The target is a DUF2507 domain-containing protein from Bacillales.

Target sequence: MKVTDQLSALLPTASIAYAERMNMPYLGYHLLRETLTQTLLGESESPILYWVGKNMGRKIPIQSANGIILPFIRLGLGQLDLLKESEQHLHYSLSHTIYPYMSQERLSRTLSLECGVIAGAIEEWQGKETLVQMELGQKGSVQIHVSF

Starting binder sequence: SKLTIKEKIFRIVVFILSKNASDEEKDDYEFGISFLISNLEEEQAVHFLVAFHKNFPDYADEILKLINADKELSEEYNKVTS

In silico complex, binder last:
């Protein structure tokens, strides 16, 4: 029995195969993440992106704290590194080549999507209400703290 | 057949964004808006419409007319904004 692709509940299988062979210029990515959602949503950007991310994450089955790392890479959301895991807490660092070129204000608002994805995947895996908090540092450093 | 609340919201948002858009730009809006709305529950999609309405003041009267033209959508919209 073949294992279903981890992203198949989020995206049609044909779309996954097609999309993974394509490249998107950074300008297009920047337009979507930096500009478009701010223009559409204004002050509601962070909470709505968190909802979108959470619904996405519920569709990405994982069986461990490390299980979200490959989906993040495949979706272009960046590289997560699991720094610490305890019974009720996870600590990741999140990096992406674009982050040094974004202001802290924009990063804090737009990364609500990534926080949502982590929250949704962890909630679905653990079956517990999950809180995800982001801590921004210098030079685009991002720390993700998960409580459940 | 009857449109869902999320489909009604999709149509309003794309219609407003597509005024003065090329056919290619319209296709891009349809893809992006569809992706966002498909990842929202119905009540969350109503909050998306509220945010959109607030952030497009030049079209605010037209957006409200479109909302009020549909009784079911208007009822859901008023629940969120009241």
């Amino acid at each position: 029995m073949k294992v279903t692709d981890q992203l198949s509940a989020l995206l049609p299988t044909a779309s996954i195969a097609y999309a993974e062979r394509m490249n998107m210029p950074y300008l297009g990515y920047h337009l979507l993440r930096e500009t478009l959602t701010q223009t559409l949503l204004g002050e509601s950007e962070s909470p709505i992106l968190y909802w979108v991310g959470k619904n996405m994450g519920r569709k990405i089955p994982i069986q461990s704290a490390n299980g979200i790392i490959l989906p993040f890479i495949r979706l272009g959301l960046g590289q997560l590194d699991l720094l610490k895991e305890s019974e009720q807490h996870l600590h990741y660092s999140l990096s992406h080549t674009i982050y040094p070129y974004m202001s802290q204000e924009r990063l804090s608002r737009t990364l609500s999507l990534e926080c949502g994805v982590i929250a949704g995947a962890i909630e679905e895996w653990q079956g517990k209400e999950t809180l995800v908090q982001m801590e921004l540092g210098q030079k685009g450093s991002v720390q993700i703290h998960v409580s459940f | 057949s009857k449109l869902t609340i999320k489909e009604k919201i999709f149509r309003i948002v794309v219609f407003i964004l597509s005024k003065n858009a090329s056919d290619e730009e319209k296709d891009d809006y349809e893809f992006g808006i569809s992706f966002l709305i498909s990842n929202l529950e119905e009540e969350q999609a109503v909050h998306f419409l509220v945010a959109f309405h607030k952030n497009f003041p030049d079209y605010a009267d037209e957006i409200l007319k479109l909302i009020n033209a549909d009784k079911e959508l208007s009822e859901e919209y008023n629940k969120v904004t009241s």

All structures and binding outcomes here are computed predictions, not measurements.

## Design 1: His47→Trp

With the starting binder as the reference, what does His47→Trp in its third helix do?

Predicted binding is much stronger, and this design becomes the reference. Both side chains rest against target Trp51. Elsewhere, binder Tyr29, Phe35 and Leu36 gain contacts with target Leu36, Val52 and Thr37, respectively, while hydrogen bonds to target Lys59 and the Leu41 backbone disappear. The gain may reflect this wider adjustment more than the larger ring itself.

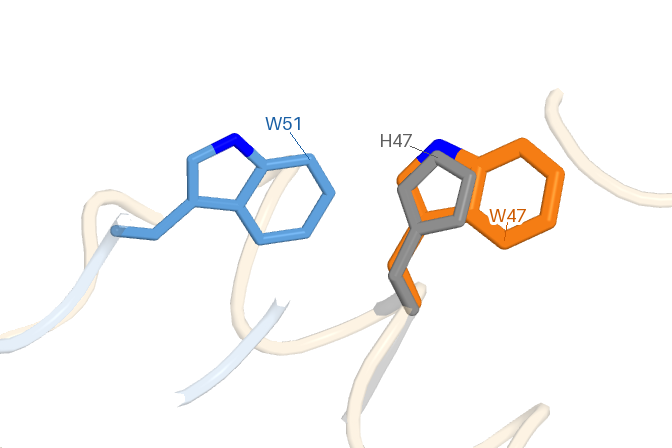
His47→Trp beside target Trp51, with the old side chain in gray, the new one in orange and the target in blue. Dashes in these pictures mark polar contacts in a single prediction; the discussion ignores those that don't recur across predictions.

## Design 2: Glu41→Asp

How does Glu41→Asp, in a binder loop, compare?

Predicted binding is about the same, so the reference stays. Either acid only grazes target Asn55, and shortening it seems to matter little, although binder Tyr29 loses its contact with target Leu36.

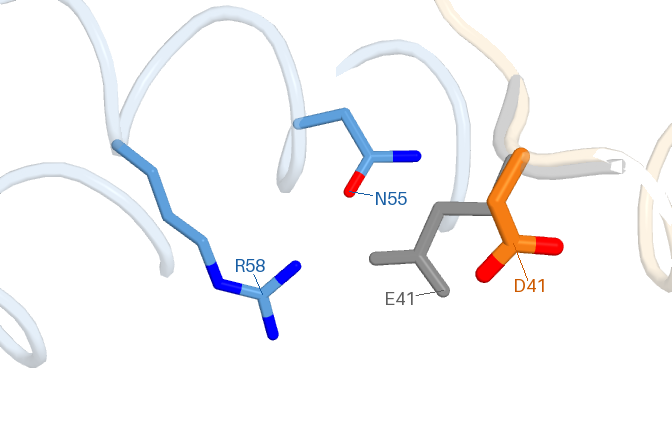
Glu41→Asp with target Asn55 and Arg58.

## Design 3: Lys54→Leu

What follows from Lys54→Leu in the binder's third helix?

This design is expected to be a weaker binder and is set aside. Lysine forms a salt bridge with Glu43 in a target loop, whereas leucine finds no lasting partner. Losing the charge pair is the likely cost.

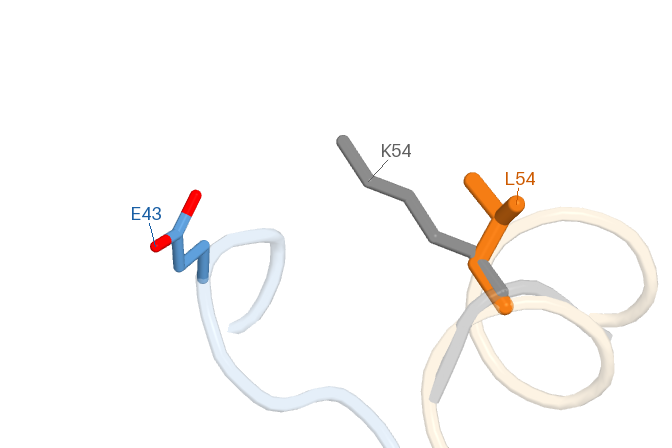
Lys54→Leu with target Glu43.

## Design 4: Gly32→Leu

What is the effect of Gly32→Leu in the binder's second helix?

The swap is predicted to destabilize the complex greatly, and Gly32 stays. Leucine presses against target Leu36, which glycine only brushes, but binder Phe35 loses target Val52 and binder Leu36 loses target Thr37. The added bulk probably keeps the helix from sitting close, so a new hydrophobic contact comes at its neighbors' expense.

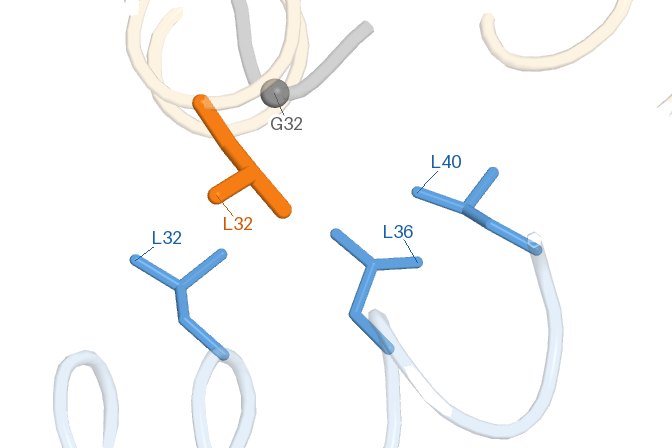
Gly32→Leu with target Leu32, Leu36 and Leu40.

## Design 5: Asp28→Leu

A turn earlier in that helix, how does Asp28→Leu fare?

The predicted effect is positive, making this the new reference. Aspartate hardly reaches target Leu31 and Leu32, while leucine nestles against both. These nonpolar side chains offer a carboxylate no partner, so covering them with a hydrophobic group plausibly explains the gain.

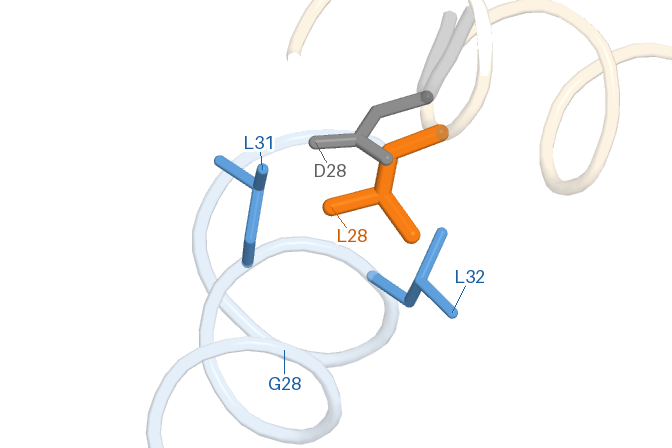
Asp28→Leu with target Gly28, Leu31 and Leu32.

## Design 6: Leu17→Tyr

What happens with Leu17→Tyr in the binder's first helix?

This design is expected to be a stronger binder and takes over as the reference. Leucine contacts target Leu40; tyrosine keeps that contact and extends to Leu36 and Thr39. Binder Glu25, Leu28 and Ile33 also pick up target Leu31, Gly28 and Leu36, respectively, though binder Tyr29 loses its contact with target Leu36. The broad ring appears to cover this largely nonpolar surface more fully.

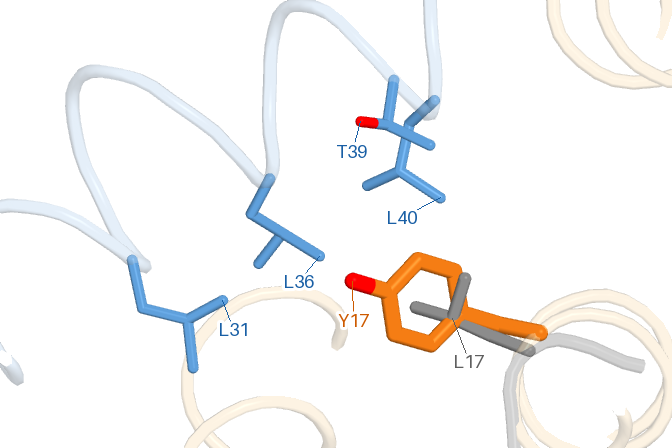
Leu17→Tyr with target Leu31, Leu36, Thr39 and Leu40.

## Design 7: Leu28→Met

How does the binder respond to Leu28→Met?

The predicted effect is neutral, and Leu28 is kept. Methionine retains target Gly28 and Leu32 but lets go of Leu31, while binder Glu25 and Ile33 lose their contacts with target Leu31 and Leu36. Taken with the aspartate result, this suggests that nonpolar character matters more here than exact shape.

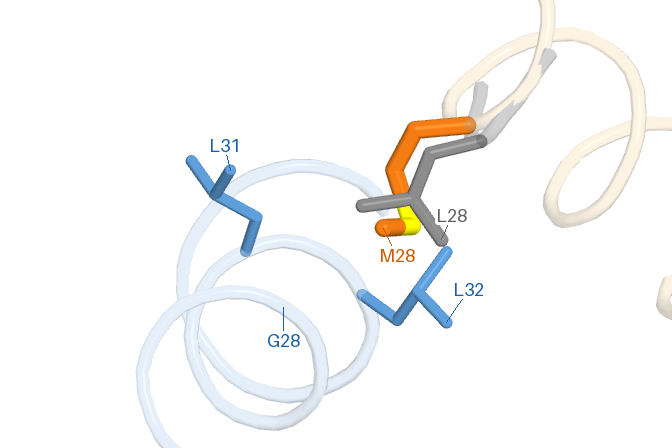
Leu28→Met with target Gly28, Leu31 and Leu32.

## Design 8: Phe48→Tyr

What does Phe48→Tyr, adding a hydroxyl in the binder's third helix, do?

Predicted binding is far weaker, so the reference is unchanged. Tyrosine keeps phenylalanine's contact with target Leu41, reaches Ile48 and hydrogen-bonds to the Leu40 backbone. However, binder Tyr17 gives up its packing against target Leu36 and Thr39 for a hydrogen bond to the Thr39 backbone, and other contacts reshuffle. Accommodating a polar group in this greasy site may cost more than the new bonds repay.

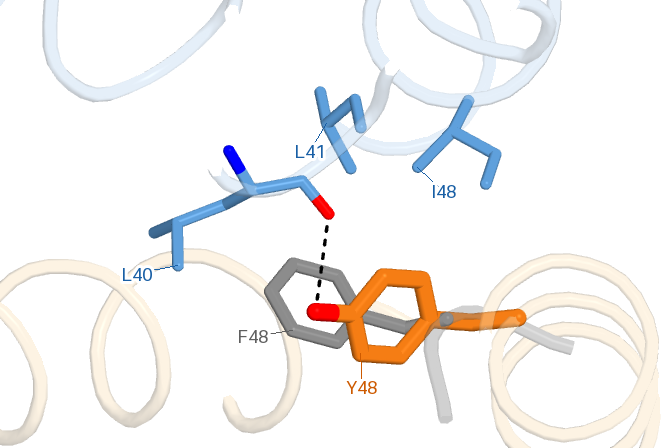
Phe48→Tyr with target Leu40, Leu41 and Ile48.

## Design 9: Leu40→Phe

What comes of Leu40→Phe in the loop after the binder's second helix?

The predicted effect is strongly negative, and the swap is dropped. Leucine sits against target Ile48, Trp51 and Val52. With phenylalanine, the binder cannot be placed reliably, so there are no new contacts to interpret. One possibility is that the rigid ring does not fit the space leucine fills.

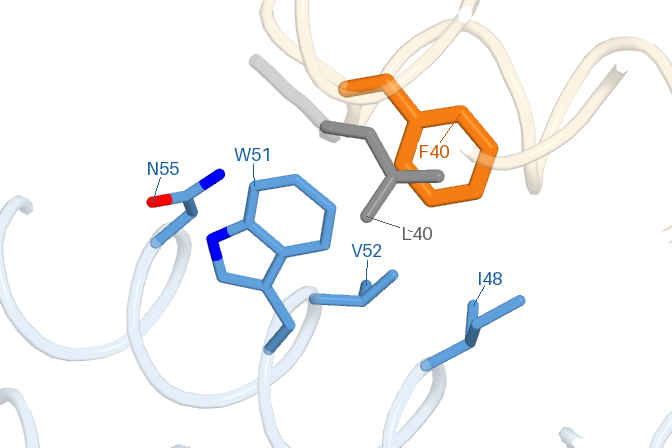
Leu40→Phe with target Ile48, Trp51, Val52 and Asn55.

## Design 10: Phe35→Ala

How does Phe35→Ala in the binder's second helix affect the complex?

It is predicted to destabilize the complex, so Phe35 remains. The ring lies across target Val52 and Met56, whereas alanine makes no persistent contact. Binder Asn39 also loses Val52, and binder Glu25 and Leu28 each lose some packing. A new hydrogen bond from binder Tyr17 to target Thr39 apparently cannot replace the lost hydrophobic coverage.

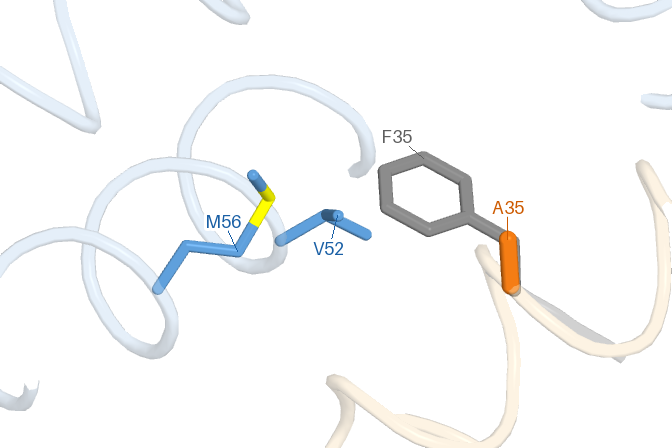
Phe35→Ala with target Val52 and Met56.

## Design 11: Asn39→Tyr

At the end of the same helix, what does Asn39→Tyr bring?

Predicted binding is essentially unchanged, and the reference holds. Tyrosine trades target Val52 for Leu10, packing against it and hydrogen-bonding to its backbone, while binder Ile33 loses target Leu36. The contact with target Met56 and the backbone hydrogen bond to target Asn55 survive, so gains and losses may cancel.

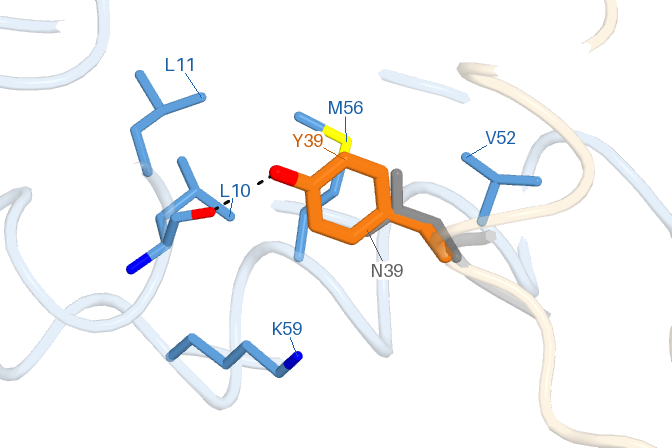
Asn39→Tyr with target Leu10, Leu11, Val52, Met56 and Lys59.

## Design 12: Phe56→Tyr

What about Phe56→Tyr, in the loop after the binder's third helix?

This design is expected to bind about as well as the reference, which stays. Both rings lean on target Thr39, though binder Glu25 loses target Leu31. Unlike at binder position 48, there seems to be room for a hydroxyl, but it finds no target partner.

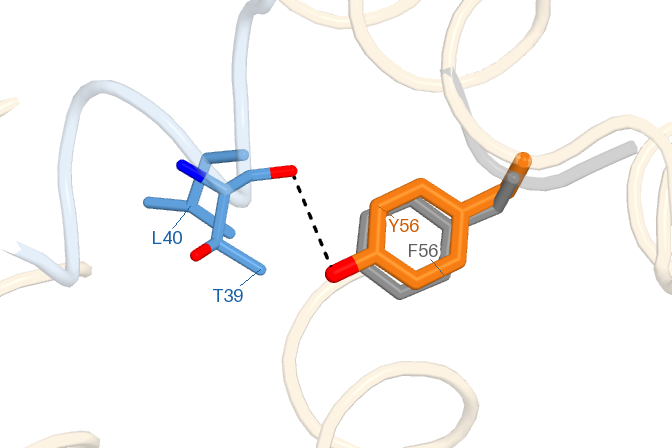
Phe56→Tyr with target Thr39 and Leu40.

## Design 13: Glu25→Leu

How does Glu25→Leu, early in the binder's second helix, turn out?

The predicted effect is negligible, and the swap is not kept. Both residues touch target Leu31. Glutamate's carbon stem may already supply what nonpolar contact is available, leaving leucine little to add.

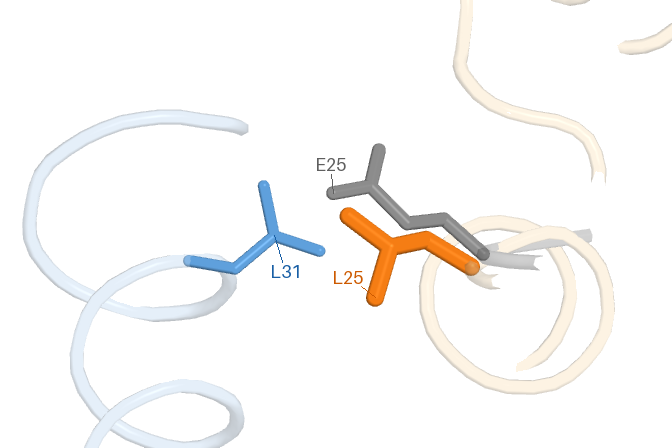
Glu25→Leu with target Leu31.

## Design 14: Trp47→His

What happens when Trp47→His restores the binder's original residue?

Predicted binding stays about level, and Trp47 is retained. Either ring contacts target Trp51. The contacts do not explain why the large benefit in Design 1 is not reversed. Perhaps Leu28 and Tyr17 now hold the binder in place without that help; a swap's value can depend on the rest of the sequence.

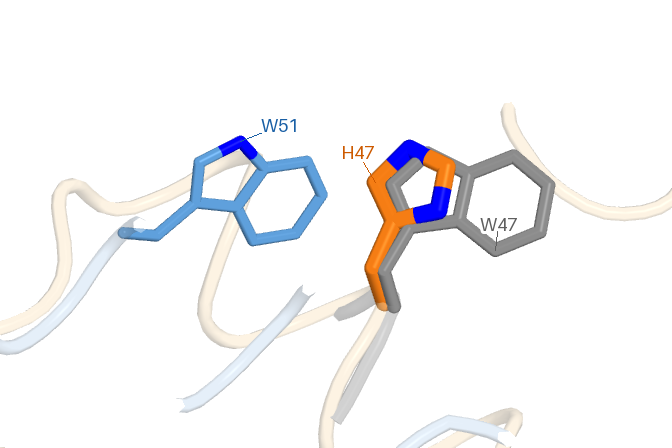
Trp47→His with target Trp51.

## Design 15: Tyr29→Trp

What is the result of Tyr29→Trp in the binder's second helix?

The complex is predicted to be about as stable as before, so Tyr29 stays. Both rings merely skim target Leu31 and Leu36, and binder Tyr17 loses target Thr39. Extra size seems of little use when it brings no closer contact.

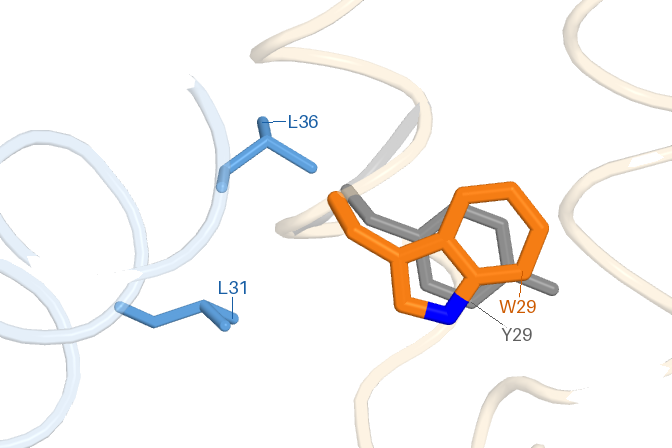
Tyr29→Trp with target Leu31 and Leu36.

## Design 16: Val14→Ile

How does Val14→Ile in the binder's first helix compare?

Predicted binding hardly moves, and the reference stands. Neither residue contacts the target consistently, which probably explains the result, although binder Tyr17 again slips off target Thr39.

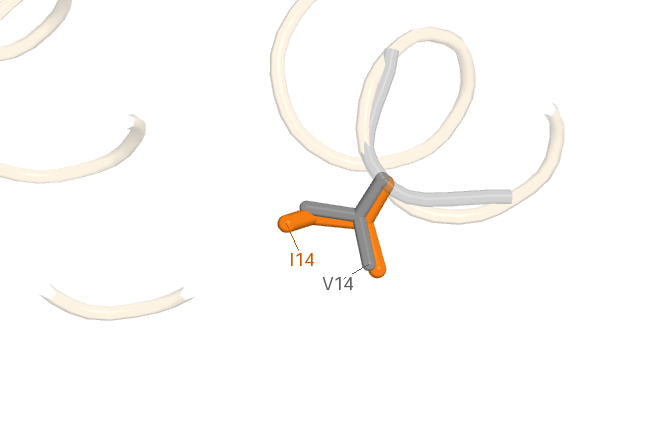
Val14→Ile, with no target residue close enough to draw.

## Design 17: Asn55→Ala

What does Asn55→Ala, at the end of the binder's third helix, change?

The predicted effect is neutral, leaving the reference in place. Asparagine hydrogen-bonds to the target Thr39 backbone and contacts Leu41; alanine only brushes the stretch from Thr39 to Gly42. Binder Leu40 also loses target Ile48. The hydrogen bond may be worth little because water can satisfy the same groups.

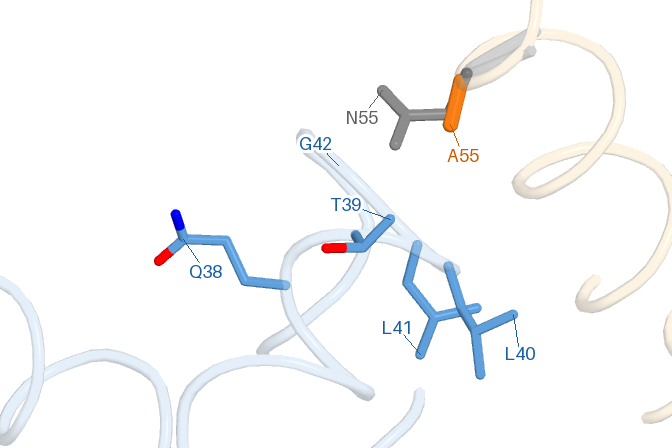
Asn55→Ala with target Gln38, Thr39, Leu40, Leu41 and Gly42.

## Design 18: Phe31→Met

What follows from Phe31→Met in the binder's second helix?

This design is expected to be a comparable binder and is not adopted. Phenylalanine rests on target Leu32, while methionine lightly touches Met24 and Leu32, and binder Ile33 loses target Leu36. This ring apparently contributes little that methionine cannot.

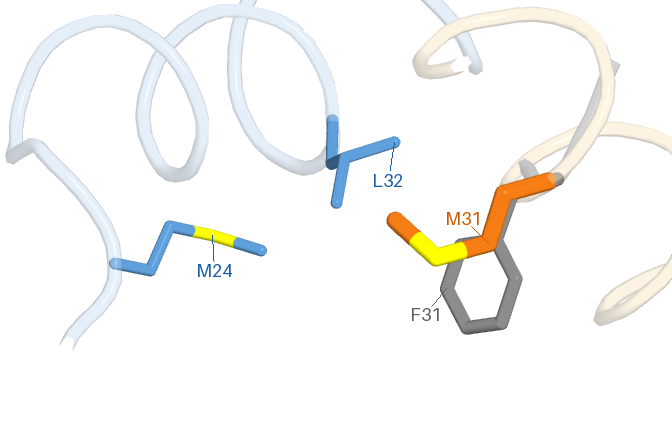
Phe31→Met with target Met24 and Leu32.

## What this target wants

Design 6 is the best overall, carrying His47→Trp, Asp28→Leu and Leu17→Tyr. Its interface is modelled with confidence, and its predicted binding is much stronger than that of the starting binder.

Final binder sequence: SKLTIKEKIFRIVVFIYSKNASDEEKDLYEFGISFLISNLEEEQAVWFLVAFHKNFPDYADEILKLINADKELSEEYNKVTS

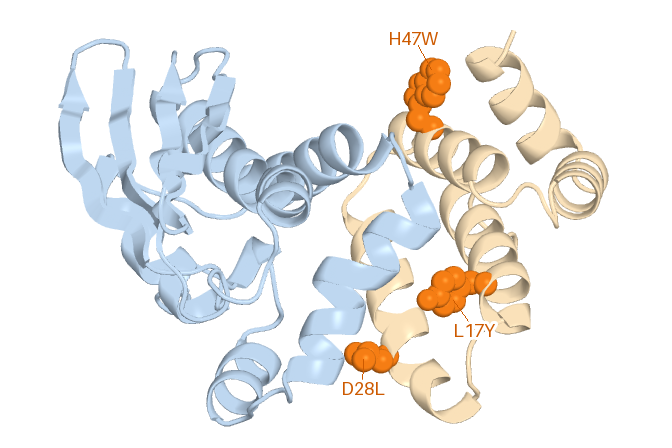
The final complex, with the target in pale blue, the binder in pale orange and the side chains that differ from the start as orange spheres.

The predictions favor closely fitted, mostly nonpolar coverage of the target's helices. On the binder, that means tyrosine at 17 against target Leu36, Thr39 and Leu40; leucine or methionine at 28 near target Leu32; and phenylalanine at 35 over target Val52 and Met56. They also favor keeping binder Leu40 against target Ile48, Trp51 and Val52, binder Phe48 against target Leu41, and binder Lys54 paired with target Glu43. At binder position 47, beside target Trp51, tryptophan gives a large predicted gain in the starting sequence, but histidine serves about equally in the final one.

Binder positions 14, 25, 29, 31, 39, 41, 55 and 56 tolerate the swaps tried, without predicted benefit. The predictions argue against aspartate at 28, a bulky replacement for Gly32, shrinking Phe35 to alanine, enlarging Leu40 to phenylalanine, adding a hydroxyl to Phe48 and giving up the charge on Lys54. They favor added hydrophobic surface where it fits without disturbing neighboring contacts.